The target is the twitching motility protein PilT from Desulfovibrionaceae, or possibly a single domain of it. The binding site is a largely helical surface, bordered by loops and a short strand, that mixes hydrophobic and charged side chains.

Target sequence: MVRFVLGGDLPHLANPPFRSAPANGIVEYPLKRRTSLKDALEAIGPPHTEVGALRVEGREVGFGHLLQAGQTIEVIPPEPPVDFTRPTRLKPWAPARPAFLADVNVGGLATQLRVLGFDTFYDNTLTDAEAAQMAEEERRIVLTRDRALLKRSKVVWGRLLRSGETEEQLLETLRFFGLAPPYASFTRCARCNEPLVPVDKKDVLHRLEPKTRKYYEKFTMCPSCGRIYWAGSHYERLGERLRNIAEAFYQS

Starting minibinder: NKELLKEVKELKKEFKEAGAGENKKLMKQLDKLEKKVEEGGSDEEILILIFSVLISFELWPNDN

A model of the two together, with the target as the first chain:
């Protein structure tokens, strides 16, 4: 038997055979064969992305640690804000910037992250294998409500989102990865994830609602889908007030 | 807090005067934010609503 001590909310991620009532975070794992810590943890339930550190008798170890009978394994969740800019013992590479892959079950979150200017890949036609491949190749942080995607070896950085509500998912993501205001709003297409380009008002005037023509002087456009966004307008001052309120309240 | 409530009320007035009153989704979210602040909602609830307003504002005027 190997004892696992699951910290934080990790006990709620345990699979039914290993979930106790009351949930005390202690899991007794039967050691019947040569087994790595990673393989045992996957069977217990928590995806490796939800692990910040692993300790055996006070020493930090990696996922490749071979289990020995009588050991106690501490499974320590990440402590927000998570520093994704540097590799760790458990995470062999780091994204250069906060770039995301949003799984099909968090499409609304993808839209909101793009609105705040974050490069967020979203494609609801990908399989989990294709999504994991993309995340590895482009060094993206995987955001999902699905454990199976996060358990894939190609997924190094990720977050199992606890809430089913988009707005709560957004705040969870921002806080977990330390993404504080100010944000690069108005820079990225919410639909296509493409950087926006400036356009002359005269070239798009025929596409604008009358009040938009009156109050907006600078516009941007998605080069892929052609959607028009505003920039540098009468409303920009109001938008800045909203962002300042958000920044002040976030930091309080 | 009273200062946040005053700021939200001023924002609602300015958005309406600038013609954003036709954006029913944005104005509804501003109403929700005002109500939540007035009743003393948690910081988490208020912050969620602030971001909801910001997102709706960013997506306007392309909400056709």
């Amino acid at each position: 038997m190997v004892r696992f001590v699951l910290g934080g909310d990790l006990p709620h991620l345990a699979n039914p055979p290993f979930r106790s009532a009351p949930a005390n975070g202690i899991v007794e794992y039967p050691l019947k064969r040569r087994t790595s810590l990673k393989d045992a943890l996957e069977a217990i339930g928590p995806p490796h992305t939800e692990v910040g550190a692993l300790r055996v008798e006070g020493r930090e170890v990696g996922f490749g640690h071979l289990l020995q009978a009588g050991q106690t394994i501490e499974v320590i969740p990440p402590e927000p804000p998570v520093d994704f800019t540097r590799p760790t013992r458990l995470k062999p590479w780091a994204p250069a910037r906060p770039a995301f892959l949003a799984d099909v079950n968090v499409g609304g979150l993808a839209t909101q992250l793009r609105v705040l200017g974050f490069d967020t890949f979203y494609d609801n036609t990908l399989t989990d294998a294709e999504a994991a491949q993309m995340a590895e190749e482009e060094r993206r942080i995987v955001l999902t409500r699905d454990r199976a995607l996060l358990k894939r070896s190609k997924v190094v950085w990720g977050r199992l989102l606890r809430s089913g509500e988009t707005e709560e998912q957004l705040l969870e993501t921002l806080r977990f990865f330390g993404l504080a205001p100010p944000y690069a709003s108005f820079t990225r297409c919410a639909r296509c994830n493409e950087p926006l380009v400036p356009v002359d008002k005269k070239d798009v005037l025929h596409r604008l609602e009358p009040k938009t023509r009156k109050y907006y002087e600078k516009f941007t456009m998605c080069p892929s889908c052609g959607r028009i966004y505003w920039a540098g307008s009468h409303y920009e001052r109001l938008g800045e007030r909203l962002r300042n309120i958000a920044e002040a309240f976030y930091q309080s | 807090n009273k200062e946040l409530l005053k700021e939200v009320k001023e924002l609602k007035k300015e958005f309406k005067e600038a013609g954003a009153g036709e954006n029913k989704k944005l104005m509804k979210q501003l109403d929700k934010l005002e109500k939540k602040v007035e009743e003393g909602g948690s910081d988490e609830e208020i912050l969620i609503l602030i971001f909801s307003v910001l997102i709706s504002f960013e997506l306007w005027p392309n909400d056709n």

All structures here are predicted, and every verdict on binding is computed from their interfaces rather than measured. Each variant is compared with the parent sequence, meaning the best design so far. Replacements are always in the binder.

## Variant 1: I48L/F57L

Binder Ile48 lies against target Glu167 and Glu168, and binder Phe57 against Tyr235, Gly239 and Leu242. Is I48L/F57L predicted to gain affinity?

Result: No, predicted affinity is essentially unchanged, so the parent stays. Both leucines only graze the target, while new packing by binder Leu47 and Phe51 may compensate.

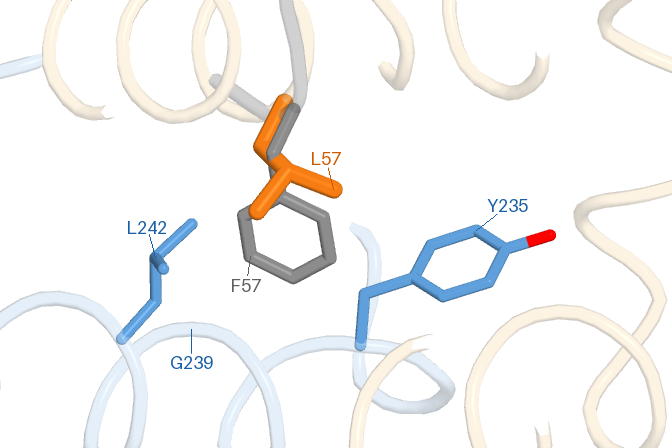
F57L near target Tyr235, Gly239 and Leu242, with the old binder overlaid on the new pose, the old side chain gray, the new one orange and target residues blue. Throughout, dashed lines are the polar contacts of just the one model drawn; the discussion ignores those that don't recur across predictions.

## Variant 2: E14R/L54S

Binder Glu14 touches target Leu238 and forms a salt bridge with Arg241; binder Leu54 brushes Leu116 and Arg243. After E14R/L54S, does the modelled binder attach better?

Result: No, it is predicted to attach about as before. The pose shifts, with Arg14 beside the like-charged Arg241 and Ser54 against Pro181. A new salt bridge from binder Lys25 to target Glu167 may offset the repulsion.

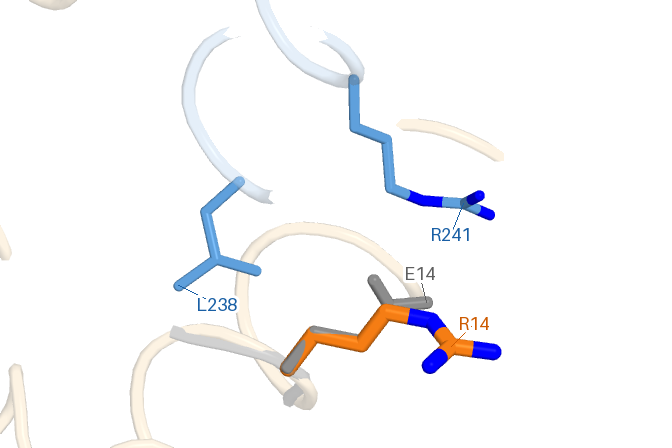
E14R near target Leu238 and Arg241, with the old binder overlaid on the new pose.

## Variant 3: V53E/I55Y/P61I

Binder Val53 contacts target Leu242, binder Ile55 meets Gln112, Val115 and Leu116, and binder Pro61 rests on Trp230. Is V53E/I55Y/P61I predicted to strengthen or weaken binding?

Result: It is predicted to weaken it. The model cannot place this binder reliably, so the cause is uncertain. Charge or extra bulk at hydrophobic contacts is a plausible problem.

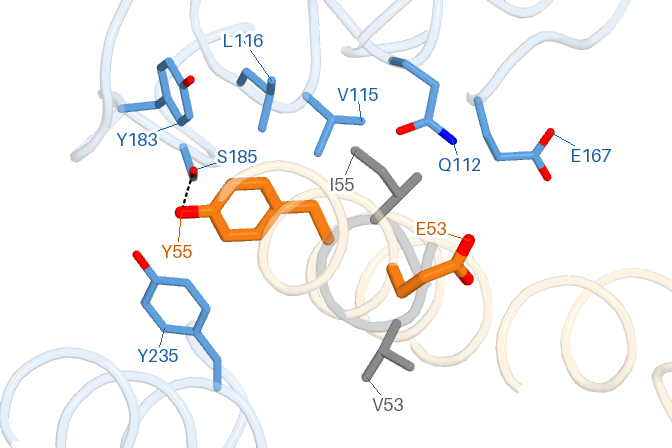
I55Y and V53E, with target residues including Gln112, Val115, Leu116 and Tyr235.

## Variant 4: E10A/G19D/E58A

Binder Glu10 pairs with target Arg241, binder Gly19 grazes Tyr215 and Tyr235, and binder Glu58 lies against Val115, Ser185 and Phe186. Is E10A/G19D/E58A computed to bind worse than the parent sequence?

Result: No, it is predicted to bind far better and becomes the parent. The pose shifts, bringing binder Ala10 and Leu11 onto target His234. Asp19 forms a salt bridge with Lys211, although it also approaches the like-charged Glu209. Ala58 keeps Val115 and Phe186, hydrophobic neighbors that probably suit a methyl group better than a carboxylate. No single replacement can be credited.

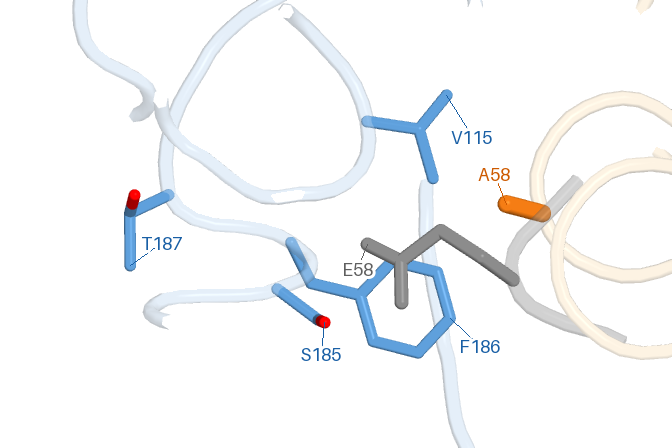
E58A beside target Val115, Ser185 and Phe186.

## Variant 5: E7D/L54I

Binder Glu7 now forms a salt bridge with target Arg237. Binder Leu54 touches Tyr235 and Leu238, and its backbone hydrogen-bonds to Tyr235. Does E7D/L54I raise predicted affinity?

Result: Yes, predicted affinity improves, and both replacements carry forward. Asp7 still touches Arg237 but pairs with Arg241, while Ile54 keeps the Tyr235 contacts. Binder Glu14 gains a hydrogen bond to target Tyr216, suggesting a better seating of the first helix.

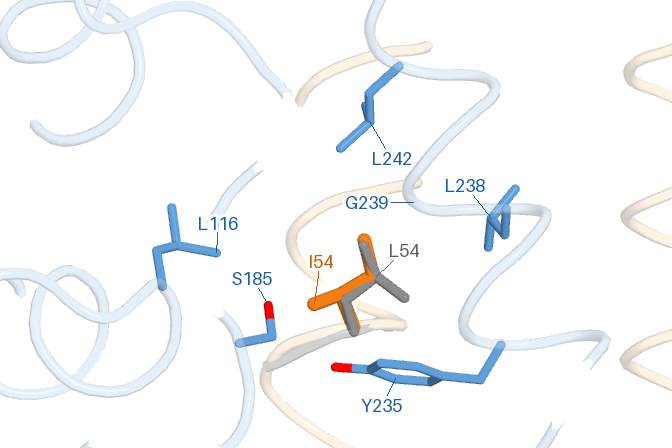
L54I near target Tyr235, Leu238 and Leu242.

## Variant 6: E14I/F57W

Binder Glu14 sits against target Tyr215, Tyr216 and His234, hydrogen-bonding to Tyr216 and the His234 backbone. Binder Phe57 meets Phe186, Trp230 and Tyr235. With E14I/F57W, is the binder expected to attach better?

Result: No, predicted attachment is much poorer. Ile14 makes no lasting contact, and Trp57 keeps only Tyr235. Isoleucine cannot supply glutamate's hydrogen bonds, and tryptophan may be too large for this aromatic pocket.

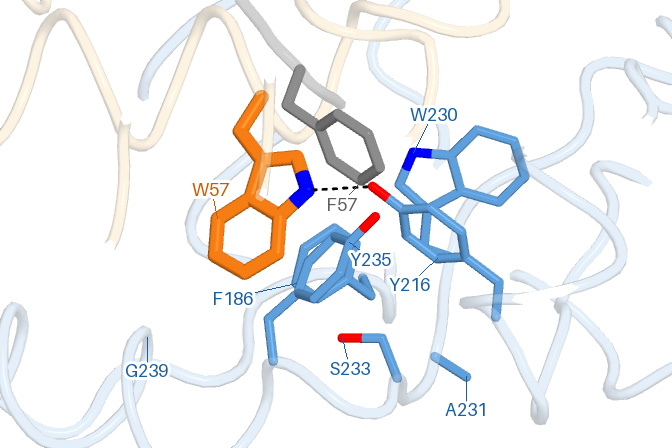
F57W among target Phe186, Trp230 and Tyr235.

## Variant 7: D7G/A10V

Binder Asp7 touches target Arg237 and pairs with Arg241, and binder Ala10 rests on His234. Does D7G/A10V strengthen or weaken modelled binding?

Result: It weakens predicted binding. The pose shifts, Gly7 hardly reaches the target, and Val10 moves onto Arg241. Glycine removes the salt bridge and tends to loosen helices, while valine may fit poorly against His234.

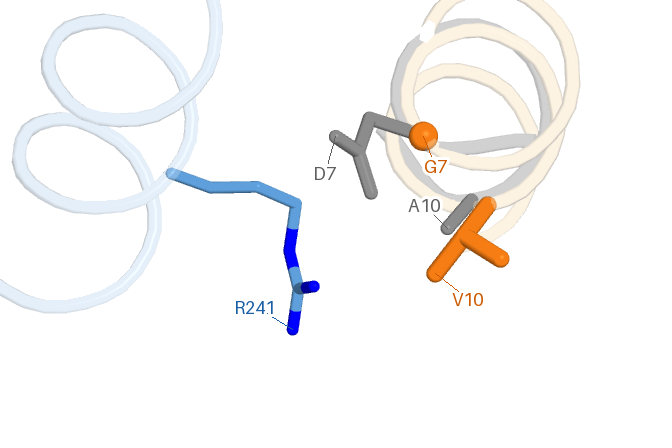
D7G and A10V near target Arg241, with the old binder overlaid on the new pose.

## Variant 8: K16H/A18P/E44D

Binder Lys16 skims target Lys211, binder Ala18 lies on Tyr215 and Tyr216, and binder Glu44 touches Leu171 and Phe249. Is K16H/A18P/E44D a worse binder than the parent sequence in the model?

Result: Yes, it is predicted to be worse. In a shifted pose, neither His16 nor Pro18 holds a contact. Asp44 gains a salt bridge with Arg175 but loses Phe249. Proline lacks the backbone NH used in helical hydrogen bonding and may distort the first helix.

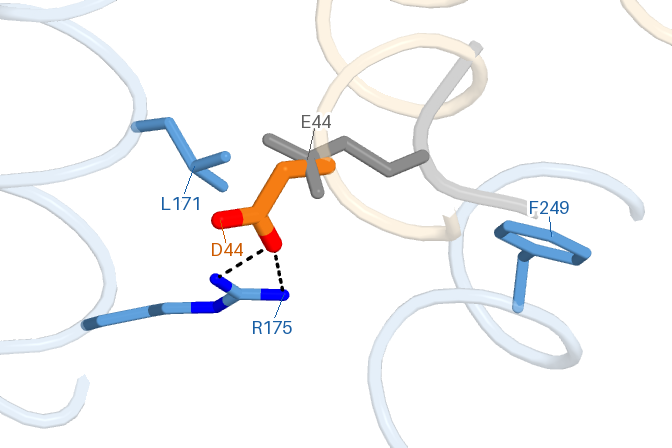
E44D near target Leu171, Arg175 and Phe249.

## Variant 9: E14Y/D19Y

Binder Glu14 hydrogen-bonds to target Tyr216 and the His234 backbone. Binder Asp19 lies near Glu209 and hydrogen-bonds to Thr212 and the Lys211 backbone. Is E14Y/D19Y expected to increase affinity?

Result: No, predicted affinity falls sharply. Tyr14 hydrogen-bonds to His234 but loses Tyr215 and Tyr216, while Tyr19 reaches Lys211 and Tyr216. Binder Ala10 and Leu11 also lose contacts, so the bulky rings may unseat the helix.

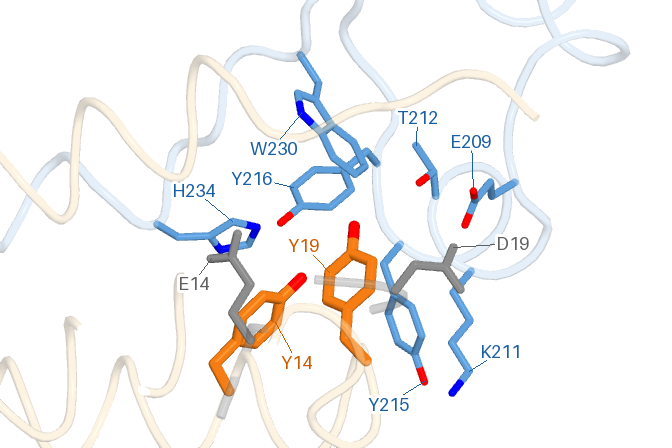
E14Y and D19Y near target Lys211, Tyr215, Tyr216 and His234.

## Variant 10: E44Y/F57Y

Binder Glu44 lies against target Leu171 and Phe249, and binder Phe57 against Phe186, Trp230 and Tyr235. After E44Y/F57Y, does the modelled binder hold the target better?

Result: Yes, it is predicted to attach better and becomes the parent. Tyr44 keeps the same hydrophobic partners, which probably prefer a ring to a charge. Tyr57 touches Phe186, Ala231 and Tyr235 and adds hydrogen bonds to Tyr216 and the Gly232 backbone. Either replacement could contribute.

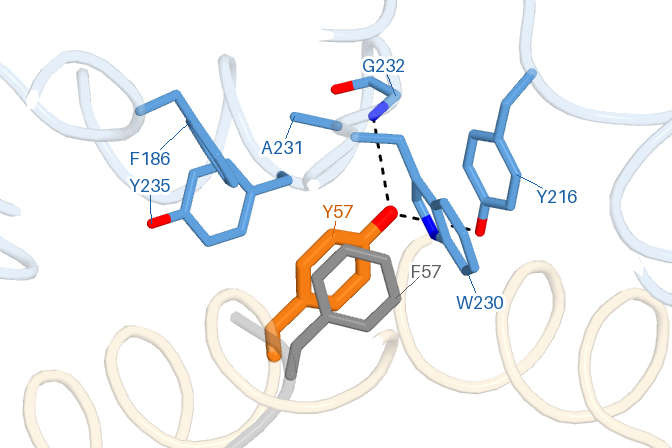
F57Y with target Phe186, Tyr216, Gly232 and Tyr235.

## Variant 11: I50L/N62Q

Binder Ile50 contacts target Leu238 and Leu242. Binder Asn62 touches Arg227 and hydrogen-bonds to the Ile228 backbone. Is I50L/N62Q predicted to tighten or loosen binding?

Result: Neither; predicted binding stays about the same, and the parent is kept. Leu50, similar in size to isoleucine, retains both partners. Gln62 keeps Arg227 but loses the hydrogen bond, apparently at little cost.

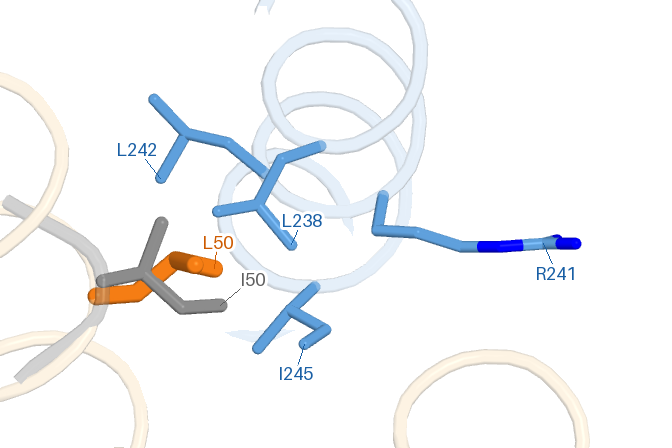
I50L beside target Leu238 and Leu242.

## Variant 12: L4K/Y57F

Binder Leu4 rests on target Arg241, while binder Tyr57 hydrogen-bonds to Tyr216 and the Gly232 backbone. Is L4K/Y57F expected to bind less well than the parent sequence?

Result: Yes, predicted binding is far worse. The pose shifts, Lys4 moves to Phe249, and binder Asp7 loses both target arginines. Phe57 remains among the aromatics but lacks the hydroxyl for those hydrogen bonds. That loss and repulsion between Lys4 and Arg241 are both plausible causes.

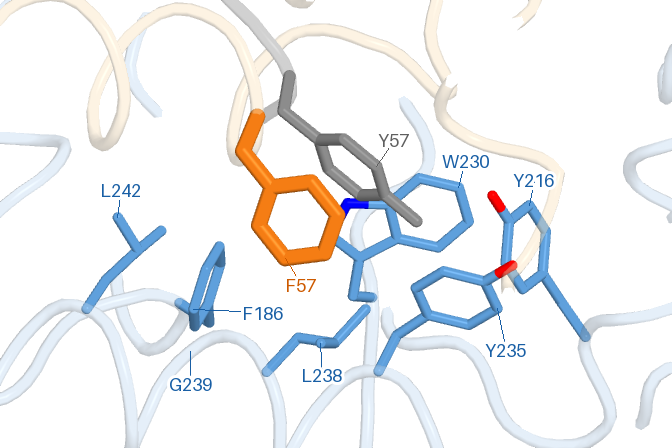
Y57F among target Phe186, Tyr216, Trp230 and Tyr235.

## Variant 13: L4N/L47V/N62R

Binder Leu4 touches target Arg241, binder Leu47 spans Leu171, Ile245, Ala246 and Phe249, and binder Asn62 meets Arg227 and Ile228. Does L4N/L47V/N62R gain affinity in the model?

Result: No, predicted affinity drops greatly. Asn4 only grazes the target. Val47 picks up Leu242 but loses Ala246 and Phe249, and Arg62 contacts Trp230 while approaching the like-charged Arg227. Thinner packing and repulsion probably combine.

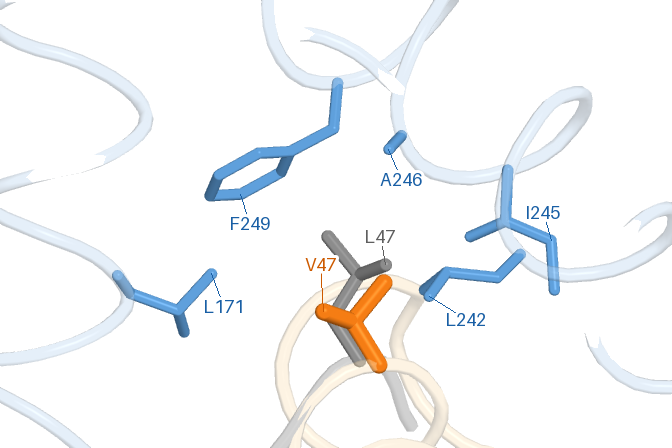
L47V near target Leu171, Leu242, Ile245 and Phe249.

## Variant 14: K24P/P61V/N62Q

Binder Lys24 has no stable target contact. Binder Pro61 rests on target Ile228 and Trp230, and binder Asn62 meets Arg227 and the Ile228 backbone. Is attachment predicted to improve after K24P/P61V/N62Q?

Result: No, predicted attachment is about as before, so the parent stands. Pro24 also stays off the interface, Val61 touches Tyr229 and Trp230, and Gln62 hydrogen-bonds to Arg227 and Tyr229. These gains may balance the loss of binder Tyr57's hydrogen bonds.

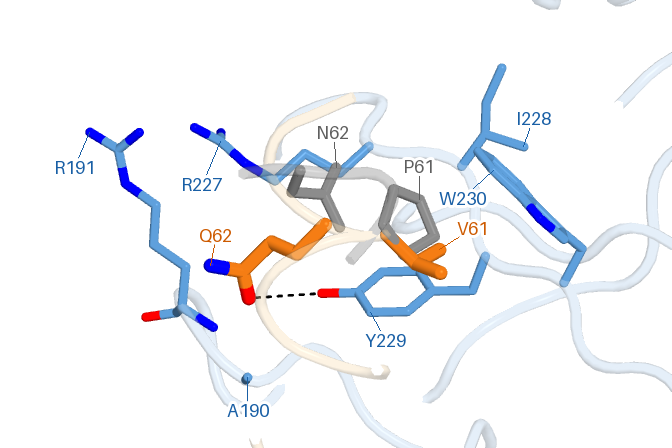
N62Q and P61V along target Arg227, Ile228, Tyr229 and Trp230.

## Variant 15: E14I/D43F/I50M

Binder Glu14 hydrogen-bonds to target Tyr216, binder Asp43 brushes Phe249, and binder Ile50 contacts Leu238 and Leu242. Should E14I/D43F/I50M strengthen or weaken computed binding?

Result: Predicted binding weakens greatly. Phe43 settles on Ala248 and Phe249, and Met50 extends to Arg241 and Ile245, but Ile14 keeps only His234. The added packing seems unable to make up for lost contacts along the first helix.

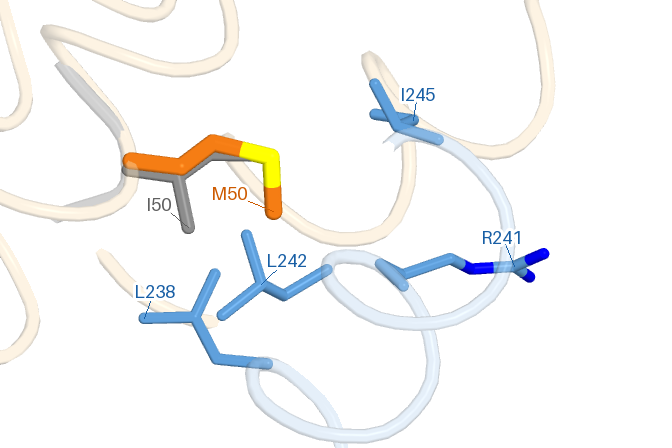
I50M near target Leu238, Arg241, Leu242 and Ile245.

## Variant 16: F51Y/I54G

Binder Phe51 sits among target Leu116, Leu170, Leu174, Tyr183 and Leu242, and binder Ile54 lies on Tyr235. Does F51Y/I54G fall below the parent sequence in predicted binding?

Result: Yes, it is predicted to be much worse. Tyr51 hydrogen-bonds to Tyr183 but loses Leu116, and Gly54 scarcely reaches the target. A hydroxyl may be costly in this oily pocket, and glycine probably leaves a gap and destabilizes the helix.

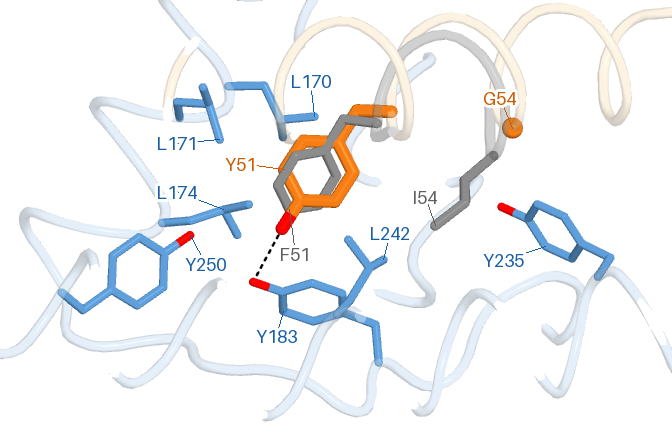
F51Y and I54G with target Leu170, Leu174, Tyr183, Tyr235 and Leu242.

## Variant 17: L4D/I55V

Binder Leu4 rests on target Arg241, and binder Ile55 meets Gln112, Val115 and Leu116. Is L4D/I55V predicted to raise affinity?

Result: No, it lowers predicted affinity. Asp4 gains a salt bridge with Arg241, but Val55 keeps only Gln112. The shorter side chain probably gives up more in hydrophobic packing than the charge pair returns.

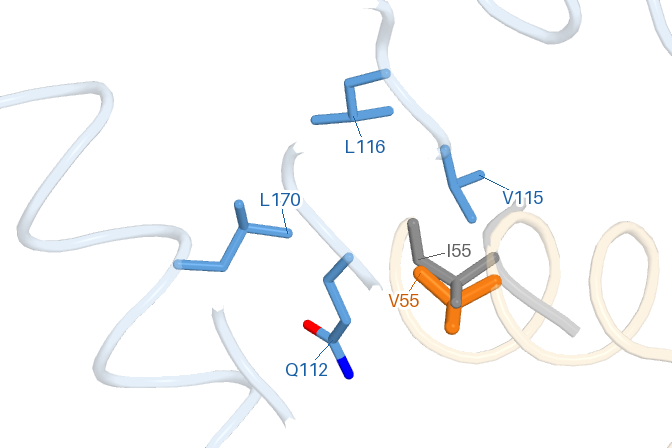
I55V near target Gln112, Val115 and Leu116.

## Variant 18: V8L/E14R

Binder Val8 grazes target Leu238. Binder Glu14 lies against Tyr215, Tyr216 and His234 and hydrogen-bonds to Tyr216. With V8L/E14R, is the binder expected to attach better?

Result: No, predicted attachment is far weaker. Leu8 makes no lasting contact, and Arg14 keeps only His234. E14R was tolerated in variant 2, when position 14 faced Arg241, so the need for glutamate seems specific to the pose that faces the tyrosines.

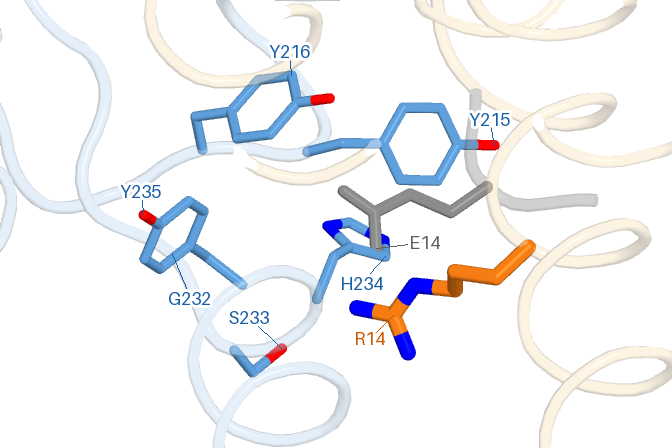
E14R near target Tyr215, Tyr216 and His234.

## The best design

Variant 10 is the best overall, carrying E7D/E10A/G19D/E44Y/L54I/F57Y/E58A. It is predicted to bind far better than the starting design, with a confidently modelled interface.

Final sequence: NKELLKDVKALKKEFKEADAGENKKLMKQLDKLEKKVEEGGSDYEILILIFSVIISYALWPNDN

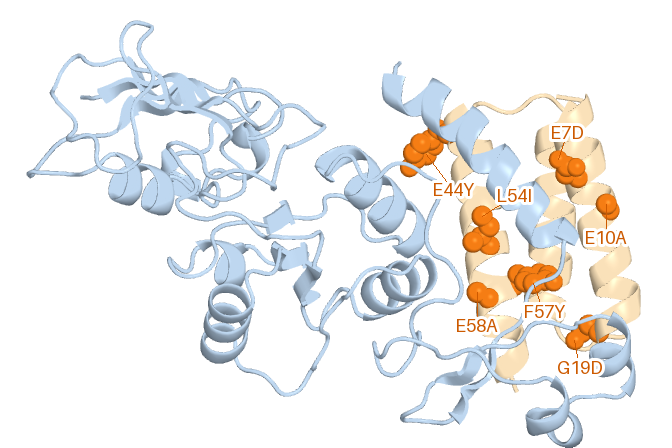
The whole final complex, with the target pale blue, the binder pale orange and side chains that differ from the start as orange spheres.

## What this target wants

Because replacements came in groups, the preferences at individual positions are inferences. On the binder's third helix, the predictions favor a well-filled hydrophobic face. Tyr44 and Leu47 cover target Leu171 and Phe249, isoleucine or leucine at 50 meets Leu238 and Leu242, and Phe51 fills the leucine-rich pocket. Ile54 lies on Tyr235, while Ile55 and the small Ala58 cover Val115. Position 57 favors tyrosine, which combines aromatic packing with hydrogen bonds to target Tyr216 and Gly232. Positions 61 and 62 tolerate valine and glutamine.

On the first helix, the predictions favor leucine at 4, aspartate at 7 facing target Arg237 and Arg241, and alanines at 10 and 18 against His234 and the Tyr215 and Tyr216 rings. Glu14 appears especially important: once it faces those tyrosines, every variant replacing it is predicted to bind far worse.

The predictions argue against glycine or proline at the helical contacts 7, 18 and 54, smaller side chains at 47 and 55, tryptophan at 57, and positive charge at 4 or 62 near the target's arginines. A new salt bridge or hydrogen bond offers no assured gain when packing is lost along with it.